Mutating a nanobody against a ubiquinol-cytochrome c chaperone domain protein

The target, a ubiquinol-cytochrome c chaperone domain-containing protein from Alphaproteobacteria: MPWSLKPLADLLPWGGPWGSGAPQADDLYDAIMAQARLPIYYQRLGVPDTLNGRFVMLSLHLFAVLHRLKEAGGQDAAKTRTAPQTMARATAQALSDRFAADMETVLREIGTGDLAVPKKVRKLVAQGASLLEGYERAVAAGGDALEVAIADALPLDASPARAASAQLTPYMSQVLQDLSAQPLEAICKGRIRFPELSSA

The starting nanobody: QVQLVESGGGLVQPGGSLRLSCAASRSVSSFFYVGWYRQAPGKERESVASHFRRRPPQYADSVKGRFTISRDNAKNTVYLQMNSLKPEDTAVYYCTTFPGLFSPFSWGQGTQVTVSS

Computed backbone of the complex, before any changes:
């Protein structure tokens, strides 16, 4: 898959600069993160306001946008690419780089020792990659696969996880549909729209 | 954790103005998110105004053009300026924040706003 998080793992502190990607993706990244951190998920939809619950919500919204950019980015094997395809690929890489940099920031914020940070960042990035791959398979499979994947990712017991996922899945399906319909150039500039959440 | 204390609520006539204050125990300049929510009796808590990082402030449609969120870094305080108040603005108003992208939400205790003749 052309948009795997594999390049993200290679950008860990040993081998690459954090946040050195395209500055134009900063507005898009902030739009994604602002939507993913809305209080409604934690107050009404049953997502735990814990590090893991916040990570799941951030990863899920990041997935939706990366999925849209993958759709626009063309084949990995292609020898030449259009300007929009190049923009989509550069934007996806910049988002992934920003997410990895934020993993380091959060680990330091919660008091992780400086010597342990690189290993724990690598572990969180691998967890994010695994979630994104699972969501890609679930979207491709159709049916209730996305609902199952979201429930499995939530840090909850089985029954409350299924309940939260049952509310999140229609919303995420609408996010994917809406992003598919929005112009690529607007998305890359951070001018994206997310659906409103219904009152529960 | 960040402690938040709201003040500035009270009784006001329709068309009047109030400014709510939210005093924070830490610097508000570093907060990723500041927000004002309200809850009327028998209703769910709803977003009124919010500000995430360097993005433009966001407002509920029902308050656009009448309410303004702002920060005063020198006083570690977030404000909600409420103009042209209507009876439907009657609610307990809460401020909320998270200082970092993965930080938990902090909530204040709320301040009552009553708009009545």
């Amino acid at each position: 898959m052309p948009w795997s998080l594999k390049p993200l793992a290679d950008l860990l502190p040993w081998g690459g600069p954090w946040g050195s990607g395209a500055p134009q993706a900063d507005d898009l990244y902030d739009a994604i993160m602002a939507q993913a951190r809305l209080p409604i998920y934690y107050q009404r939809l049953g997502v735990p306001d814990t590090l893991n619950g916040r990570f799941v919500m951030l990863s899920l919204h990041l997935f939706a946008v990366l999925h849209r950019l993958k759709e626009a980015g063309g084949q990995d094997a292609a020898k030449t690419r259009t300007a929009p395809q190049t923009m989509a690929r550069a934007t996806a890489q910049a988002l992934s780089d920003r997410f990895a940099a934020d993993m380091e920031t959060v680990l330091r914020e919660i008091g992780t020792g400086d010597l342990a940070v690189p290993k724990k960042v690598r572990k969180l990035v691998a967890q994010g990659a695994s979630l994104l791959e699972g969501y890609e398979r679930a979207v491709a499979a159709g049916g209730d696969a996305l609902e199952v994947a979201i429930a499995d990712a939530l840090p909850l017991d089985a029954s409350p996880a299924r309940a939260a996922s049952a509310q999140l899945t229609p919303y995420m399906s609408q996010v994917l549909q809406d992003l598919s319909a929005q112009p690529l150039e607007a998305i890359c500039k951070g001018r994206i729209r997310f659906p409103e959440l219904s009152s529960a | 954790q960040v402690q938040l204390v709201e003040s500035g609520g009270g009784l006001v006539q329709p068309g009047g103005s109030l400014r709510l204050s939210c005093a924070a125990s830490r610097s508000v300049s570093s907060f990723f998110y500041v927000g004002w929510y309200r809850q009327a009796p028998g209703k769910e808590r709803e977003s009124v105004a919010s500000h995430f990082r360097r993005r433009p402030p966001q407002y509920a449609d029902s308050v656009k053009g009448r309410f303004t969120i702002s920060r005063d870094n020198a006083k570690n305080t977030v404000y909600l300026q409420m103009n042209s108040l209507k009876p439907e603005d009657t609610a307990v108003y809460y401020c909320t924040t998270f200082p970092g992208l993965f930080s938990p939400f902090s909530w204040g205790q709320g301040t009552q706003v009553t708009v009545s003749s």

The site is mostly helical. Target Met33, Leu51, Phe55, Leu58 and Val106 form a hydrophobic patch, with basic Arg37 and Arg54 and acidic Asp102 and Glu109 nearby. The binder's CDR3 covers this patch, its CDR2 lies against target Asp30 to Ala34, and its framework meets target Pro39, Gln43 and Arg44. Numbering is sequential along each chain, not an antibody scheme. All structures and outcomes here are computed rather than measured.

The first mutant is P57I, in CDR2, and it is predicted to perform better against the target than the starting design. Neither proline nor isoleucine makes a lasting target contact here, although binder Phe102 gains one with target Phe99. Removing proline's backbone constraint may help indirectly, but the contacts don't establish a cause. This becomes the current lead.

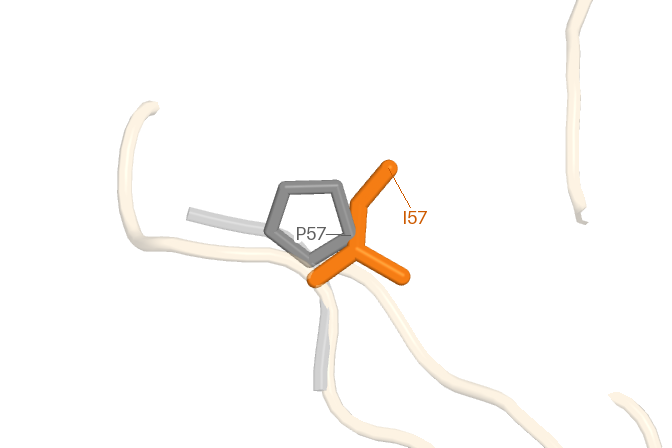
P57I, with the old side chain gray and the new one orange; target residues, blue in close-ups, are too distant to appear. Each close-up shows one of several predicted models, with close polar atoms joined by dashes; the text follows the consensus of the predictions, so the two can differ.

The binder with R53F and R55V in CDR2 and F105L in CDR3 is expected to underperform the current lead badly. Position 53 loses its salt bridge to target Asp30, and Val55 only grazes that helix. Leu105 still reaches target Pro39, but not Arg37 or Tyr42 as the aromatic ring did. Any of these losses could contribute.

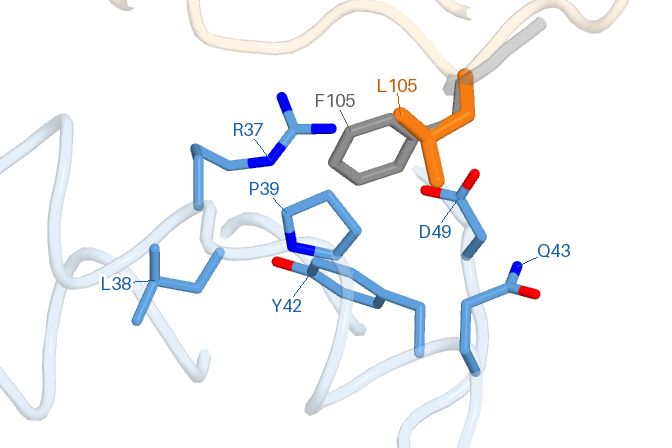
F105L beside target Arg37, Pro39, Tyr42 and Asp49.

S103D, in CDR3, gives a weaker predicted hit than the current lead. The backbone hydrogen bond to target Arg37 survives, but the new carboxylate sits near target Glu109, so repulsion is a likely cause. Binder Trp107 also loses contact with target Pro39.

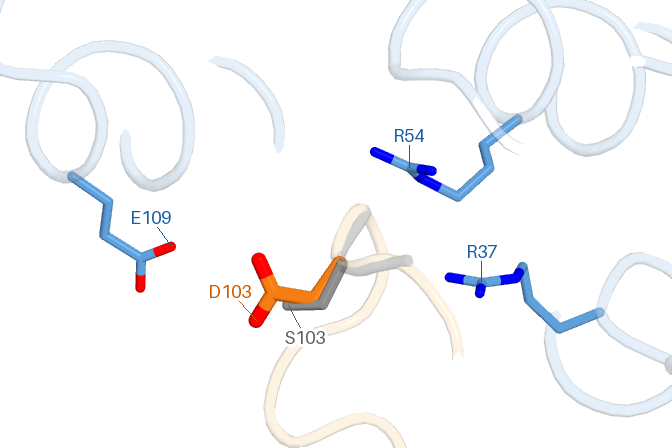
S103D with target Arg37, Arg54 and Glu109.

On this prediction, F102E in CDR3 would make binding much weaker. The phenylalanine nestles among target Leu51, Phe55, Leu58, Phe99 and Val106. Glutamate keeps the backbone hydrogen bond to target Arg54 but leaves that patch for Ile110 and the like-charged Glu109. It probably pays for both lost burial and repulsion.

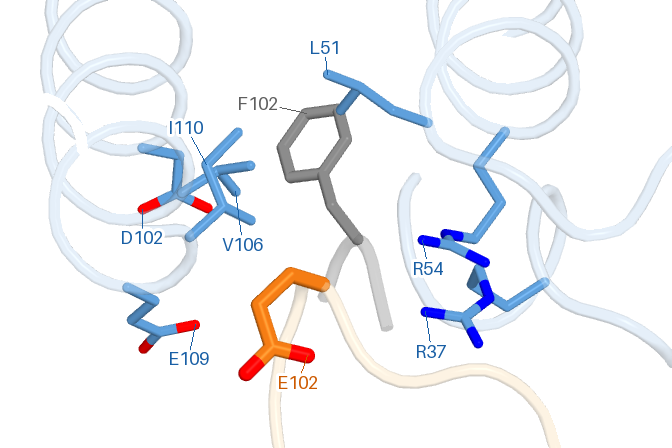
F102E with target Leu51, Arg54, Val106, Glu109 and Ile110.

The binder with R55P, L101N and F102G should bind far less avidly than the current lead. It cannot be placed reliably on the target, so its new contacts are unknown. Stripping both hydrophobic side chains from CDR3 positions 101 and 102 is a plausible cause, though the proline in CDR2 may also matter.

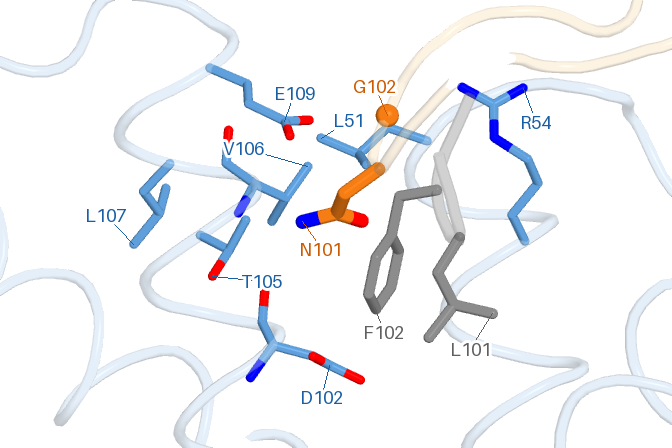
F102G and L101N, overlaid on the earlier design's pose, near target Leu51, Arg54, Asp102 and Val106.

Bottom line on F102S: poorer predicted binding. Serine touches target Val106 and hydrogen-bonds to Glu109, but cannot reach the rest of the hydrophobic patch. The penalty is smaller than with glutamate, which fits losing the ring without adding a repulsive charge.

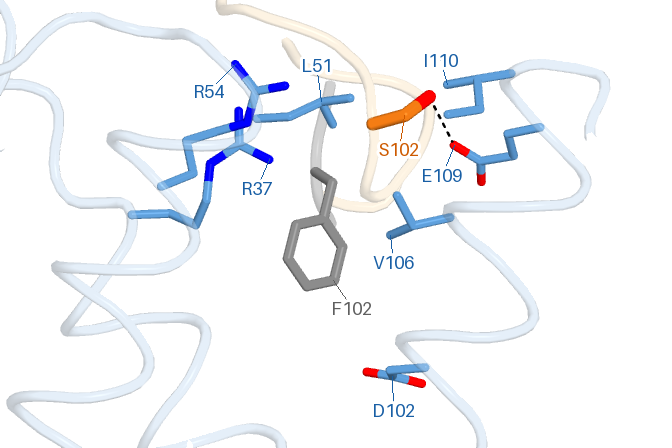
F102S with target Leu51, Arg54, Val106 and Glu109.

Against the target, the P104F form is modelled to perform far worse than the current lead. This CDR3 proline rests against target Arg54, whereas the mutant has no dependable binding geometry. Proline may hold the loop in shape, or a large side chain may not fit.

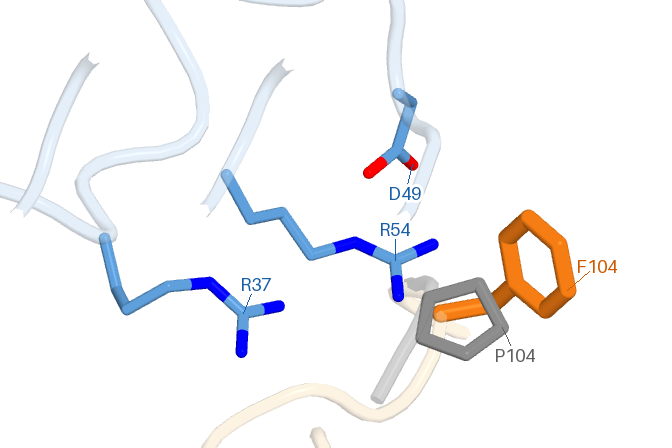
P104F near target Arg37, Asp49 and Arg54.

The binder with R55Y, F102Y and P104I is predicted to fall far short of the current lead. The original residues met target Asp30 and Ala31, the hydrophobic patch, and Arg54, respectively; the new complex is too uncertain to read. Burying a hydroxyl at 102 or losing the proline could be costly, but the effects can't be separated.

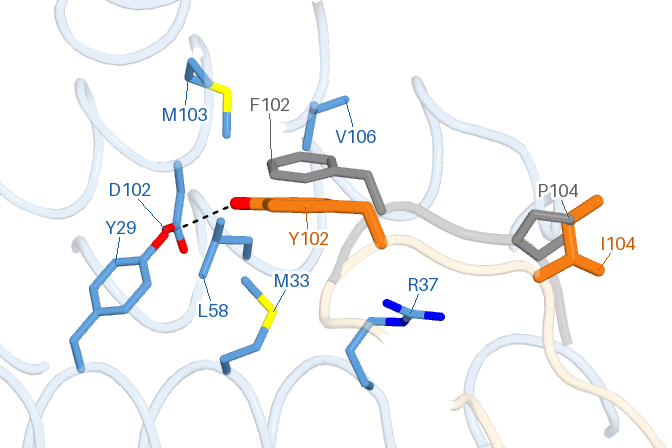
F102Y and P104I with target Met33, Arg37, Leu58 and Val106.

Combining Q58E in CDR2 with L101A and F105D in CDR3 gives a weaker computed hit than the current lead. Binder position 58 makes no stable contact either way. Ala101 retains target Tyr29, Met33 and Asp102 but no longer reaches Leu58. Asp105 trades aromatic packing on target Arg37, Pro39 and Tyr42 for salt bridges to Arg37 and Arg54. The new charge pairs apparently don't cover the combined losses.

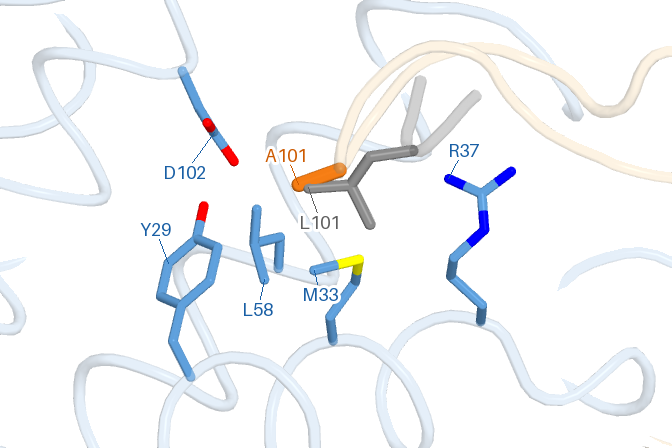
L101A among target Tyr29, Met33, Arg37, Leu58 and Asp102.

Together, F52L, S103F and P104I are predicted to make binding much weaker. In the current lead, CDR2's Phe52 lies on target Asp30, Met33 and Ala34, while the CDR3 pair meets target Arg37 and Arg54. No trustworthy pose emerges for the mutant. Added bulk and another loss of Pro104 may distort CDR3.

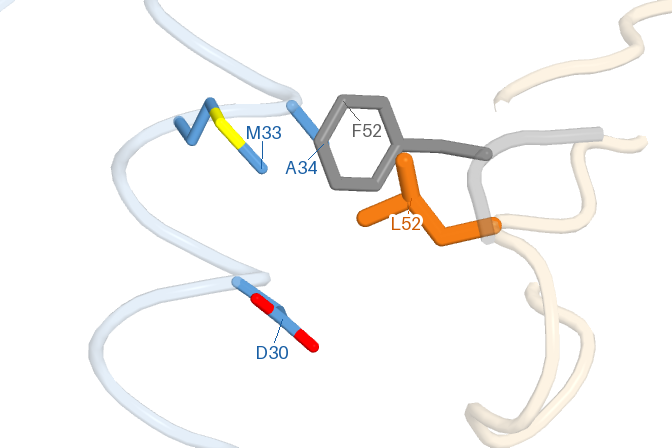
F52L beside target Asp30, Met33 and Ala34.

With R55L, F98E and S103E, the binder is expected to bind far less avidly than the current lead, and its placement is unresolved. It gives up the arginine lying against target Asp30 and the ring against target Arg37. Glu103 might also be repelled by target Glu109, as aspartate seemed to be.

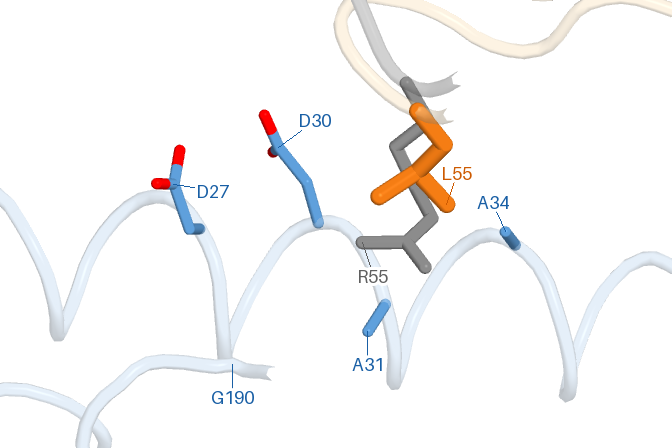
R55L with target Asp27, Asp30, Ala31 and Ala34.

The verdict on Y33R, in CDR1: poorer predicted binding. The tyrosine leans on target Pro39, while arginine instead hydrogen-bonds to the backbone of target Ala34. Binder Phe105 also loses its backbone hydrogen bond to target Asp49. Aromatic rings pair well with proline, and the new bond seems an inadequate replacement.

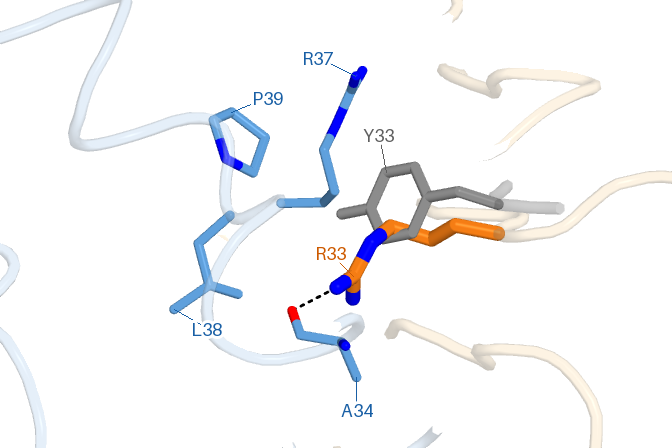
Y33R near target Ala34, Arg37, Leu38 and Pro39.

The form with F32Y in CDR1 and L101K and F102W in CDR3 is predicted to perform better than the current lead. Tyr32 brushes target Asp30, Met33 and Ala34, where phenylalanine had no consistent contact. Lys101 gives up target Tyr29 and Leu58 but stays on Met33 and forms a salt bridge with Asp102, despite nearby Arg98. Lysine's hydrocarbon stem and charged tip seem suited to this mixed surface. Trp102 spreads across the patch, adding target Met33 and Met103 and a hydrogen bond to Asp102. Meanwhile, binder Phe52 shifts from target Asp30 and Met33 to Arg37 and Leu38. No single mutation can take the credit, and all three join the current lead.

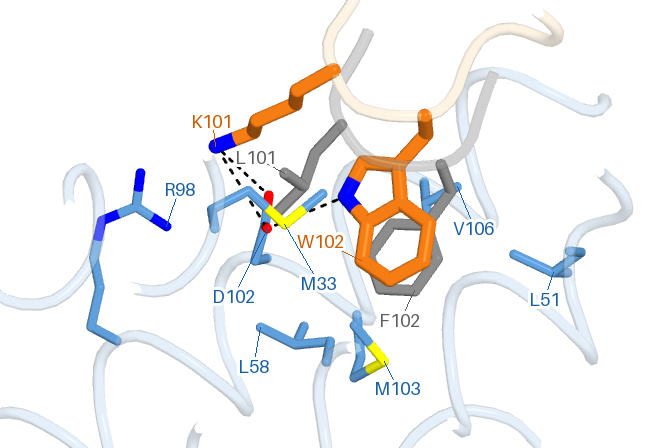
F102W and L101K with target Met33, Leu58, Arg98, Asp102 and Met103.

The binder with P104W underperforms this new lead by a wide predicted margin. Proline now only skims target Arg37, Asp49 and Arg54, and tryptophan skims the latter two. That small difference doesn't explain the result, which again suggests a role in loop shape.

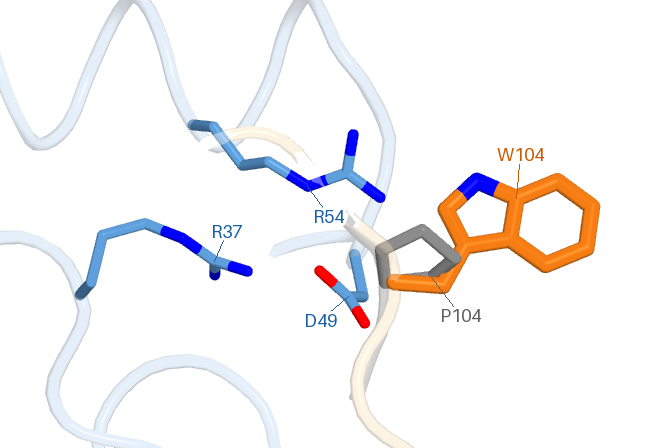
P104W beside target Asp49 and Arg54.

Y33R, made this time on the updated lead, gives a much weaker predicted hit. Arginine keeps the contact with target Pro39, and binder Arg54 gains a salt bridge to target Asp30. However, binder Phe105 loses packing against target Tyr42 and Asp49. Both Y33R mutants disturb Phe105, so the cost may be indirect.

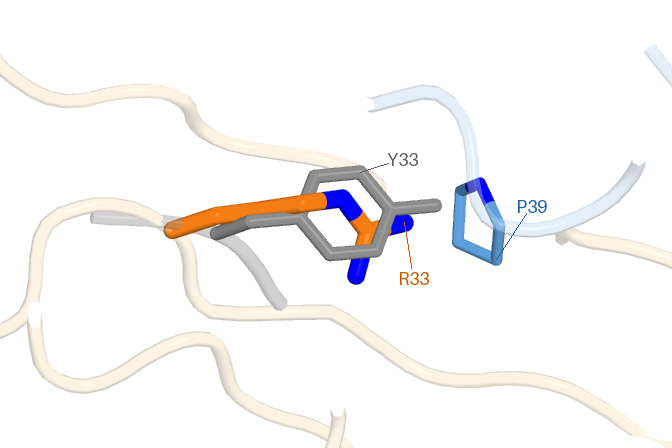
Y33R next to target Pro39.

On this prediction, F98L, P99A and W102F, all in CDR3, would make binding stronger than the current lead's. Leu98 preserves the contact with target Arg37, and position 99 has no regular partner before or after. The restored Phe102 drops target Met103 and the hydrogen bond to Asp102 but still occupies the patch. Binder Tyr32 gains a hydrogen bond to the backbone of target Ala34, and Lys101 gains a backbone hydrogen bond with target Glu109. The loop may settle better, though no mutation is isolated. All three are kept.

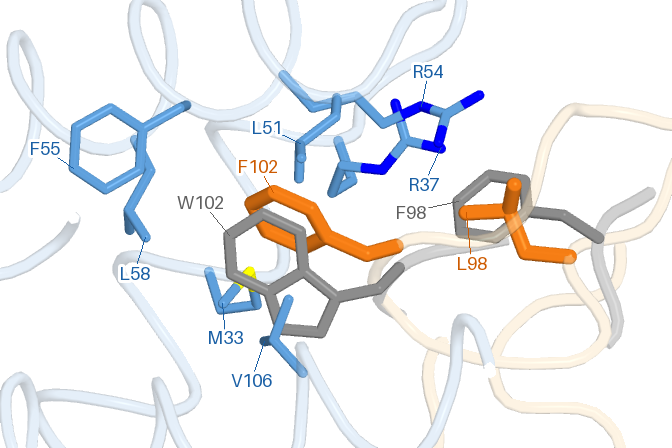
W102F and F98L with target Met33, Arg37, Leu51, Phe55 and Leu58.

That mutant is the best design overall, predicted to bind far better than the start. It carries F32Y, P57I, F98L, P99A and L101K: QVQLVESGGGLVQPGGSLRLSCAASRSVSSFYYVGWYRQAPGKERESVASHFRRRPIQYADSVKGRFTISRDNAKNTVYLQMNSLKPEDTAVYYCTTLAGKFSPFSWGQGTQVTVSS

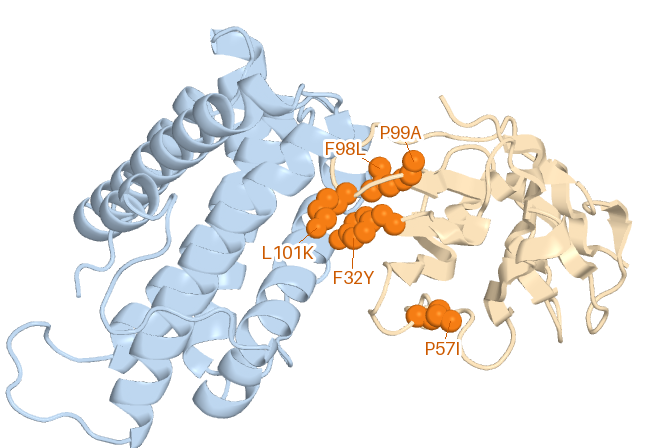
The final complex, with the target pale blue, the binder pale orange and side chains that differ from the start as orange spheres.

The predictions favor an interface carried by CDR3. Binder position 102 wants phenylalanine or tryptophan against target Leu51, Phe55, Leu58 and Val106. Position 101 suits a long side chain lying on target Met33, with lysine also pairing with Asp102. Keep Ser103 and Pro104, a hydrophobic residue at 98 against target Arg37, and Phe52 nearby in CDR2. Around target Pro39, the favored residues are aromatic: binder Tyr33, Tyr37, Phe105 and Trp107.

They disfavor acids at binder positions 102 and 103 near target Glu109, a small polar residue at 102, bulky replacements for Pro104, and arginine at 33. New polar contacts look most useful when the hydrophobic packing stays in place.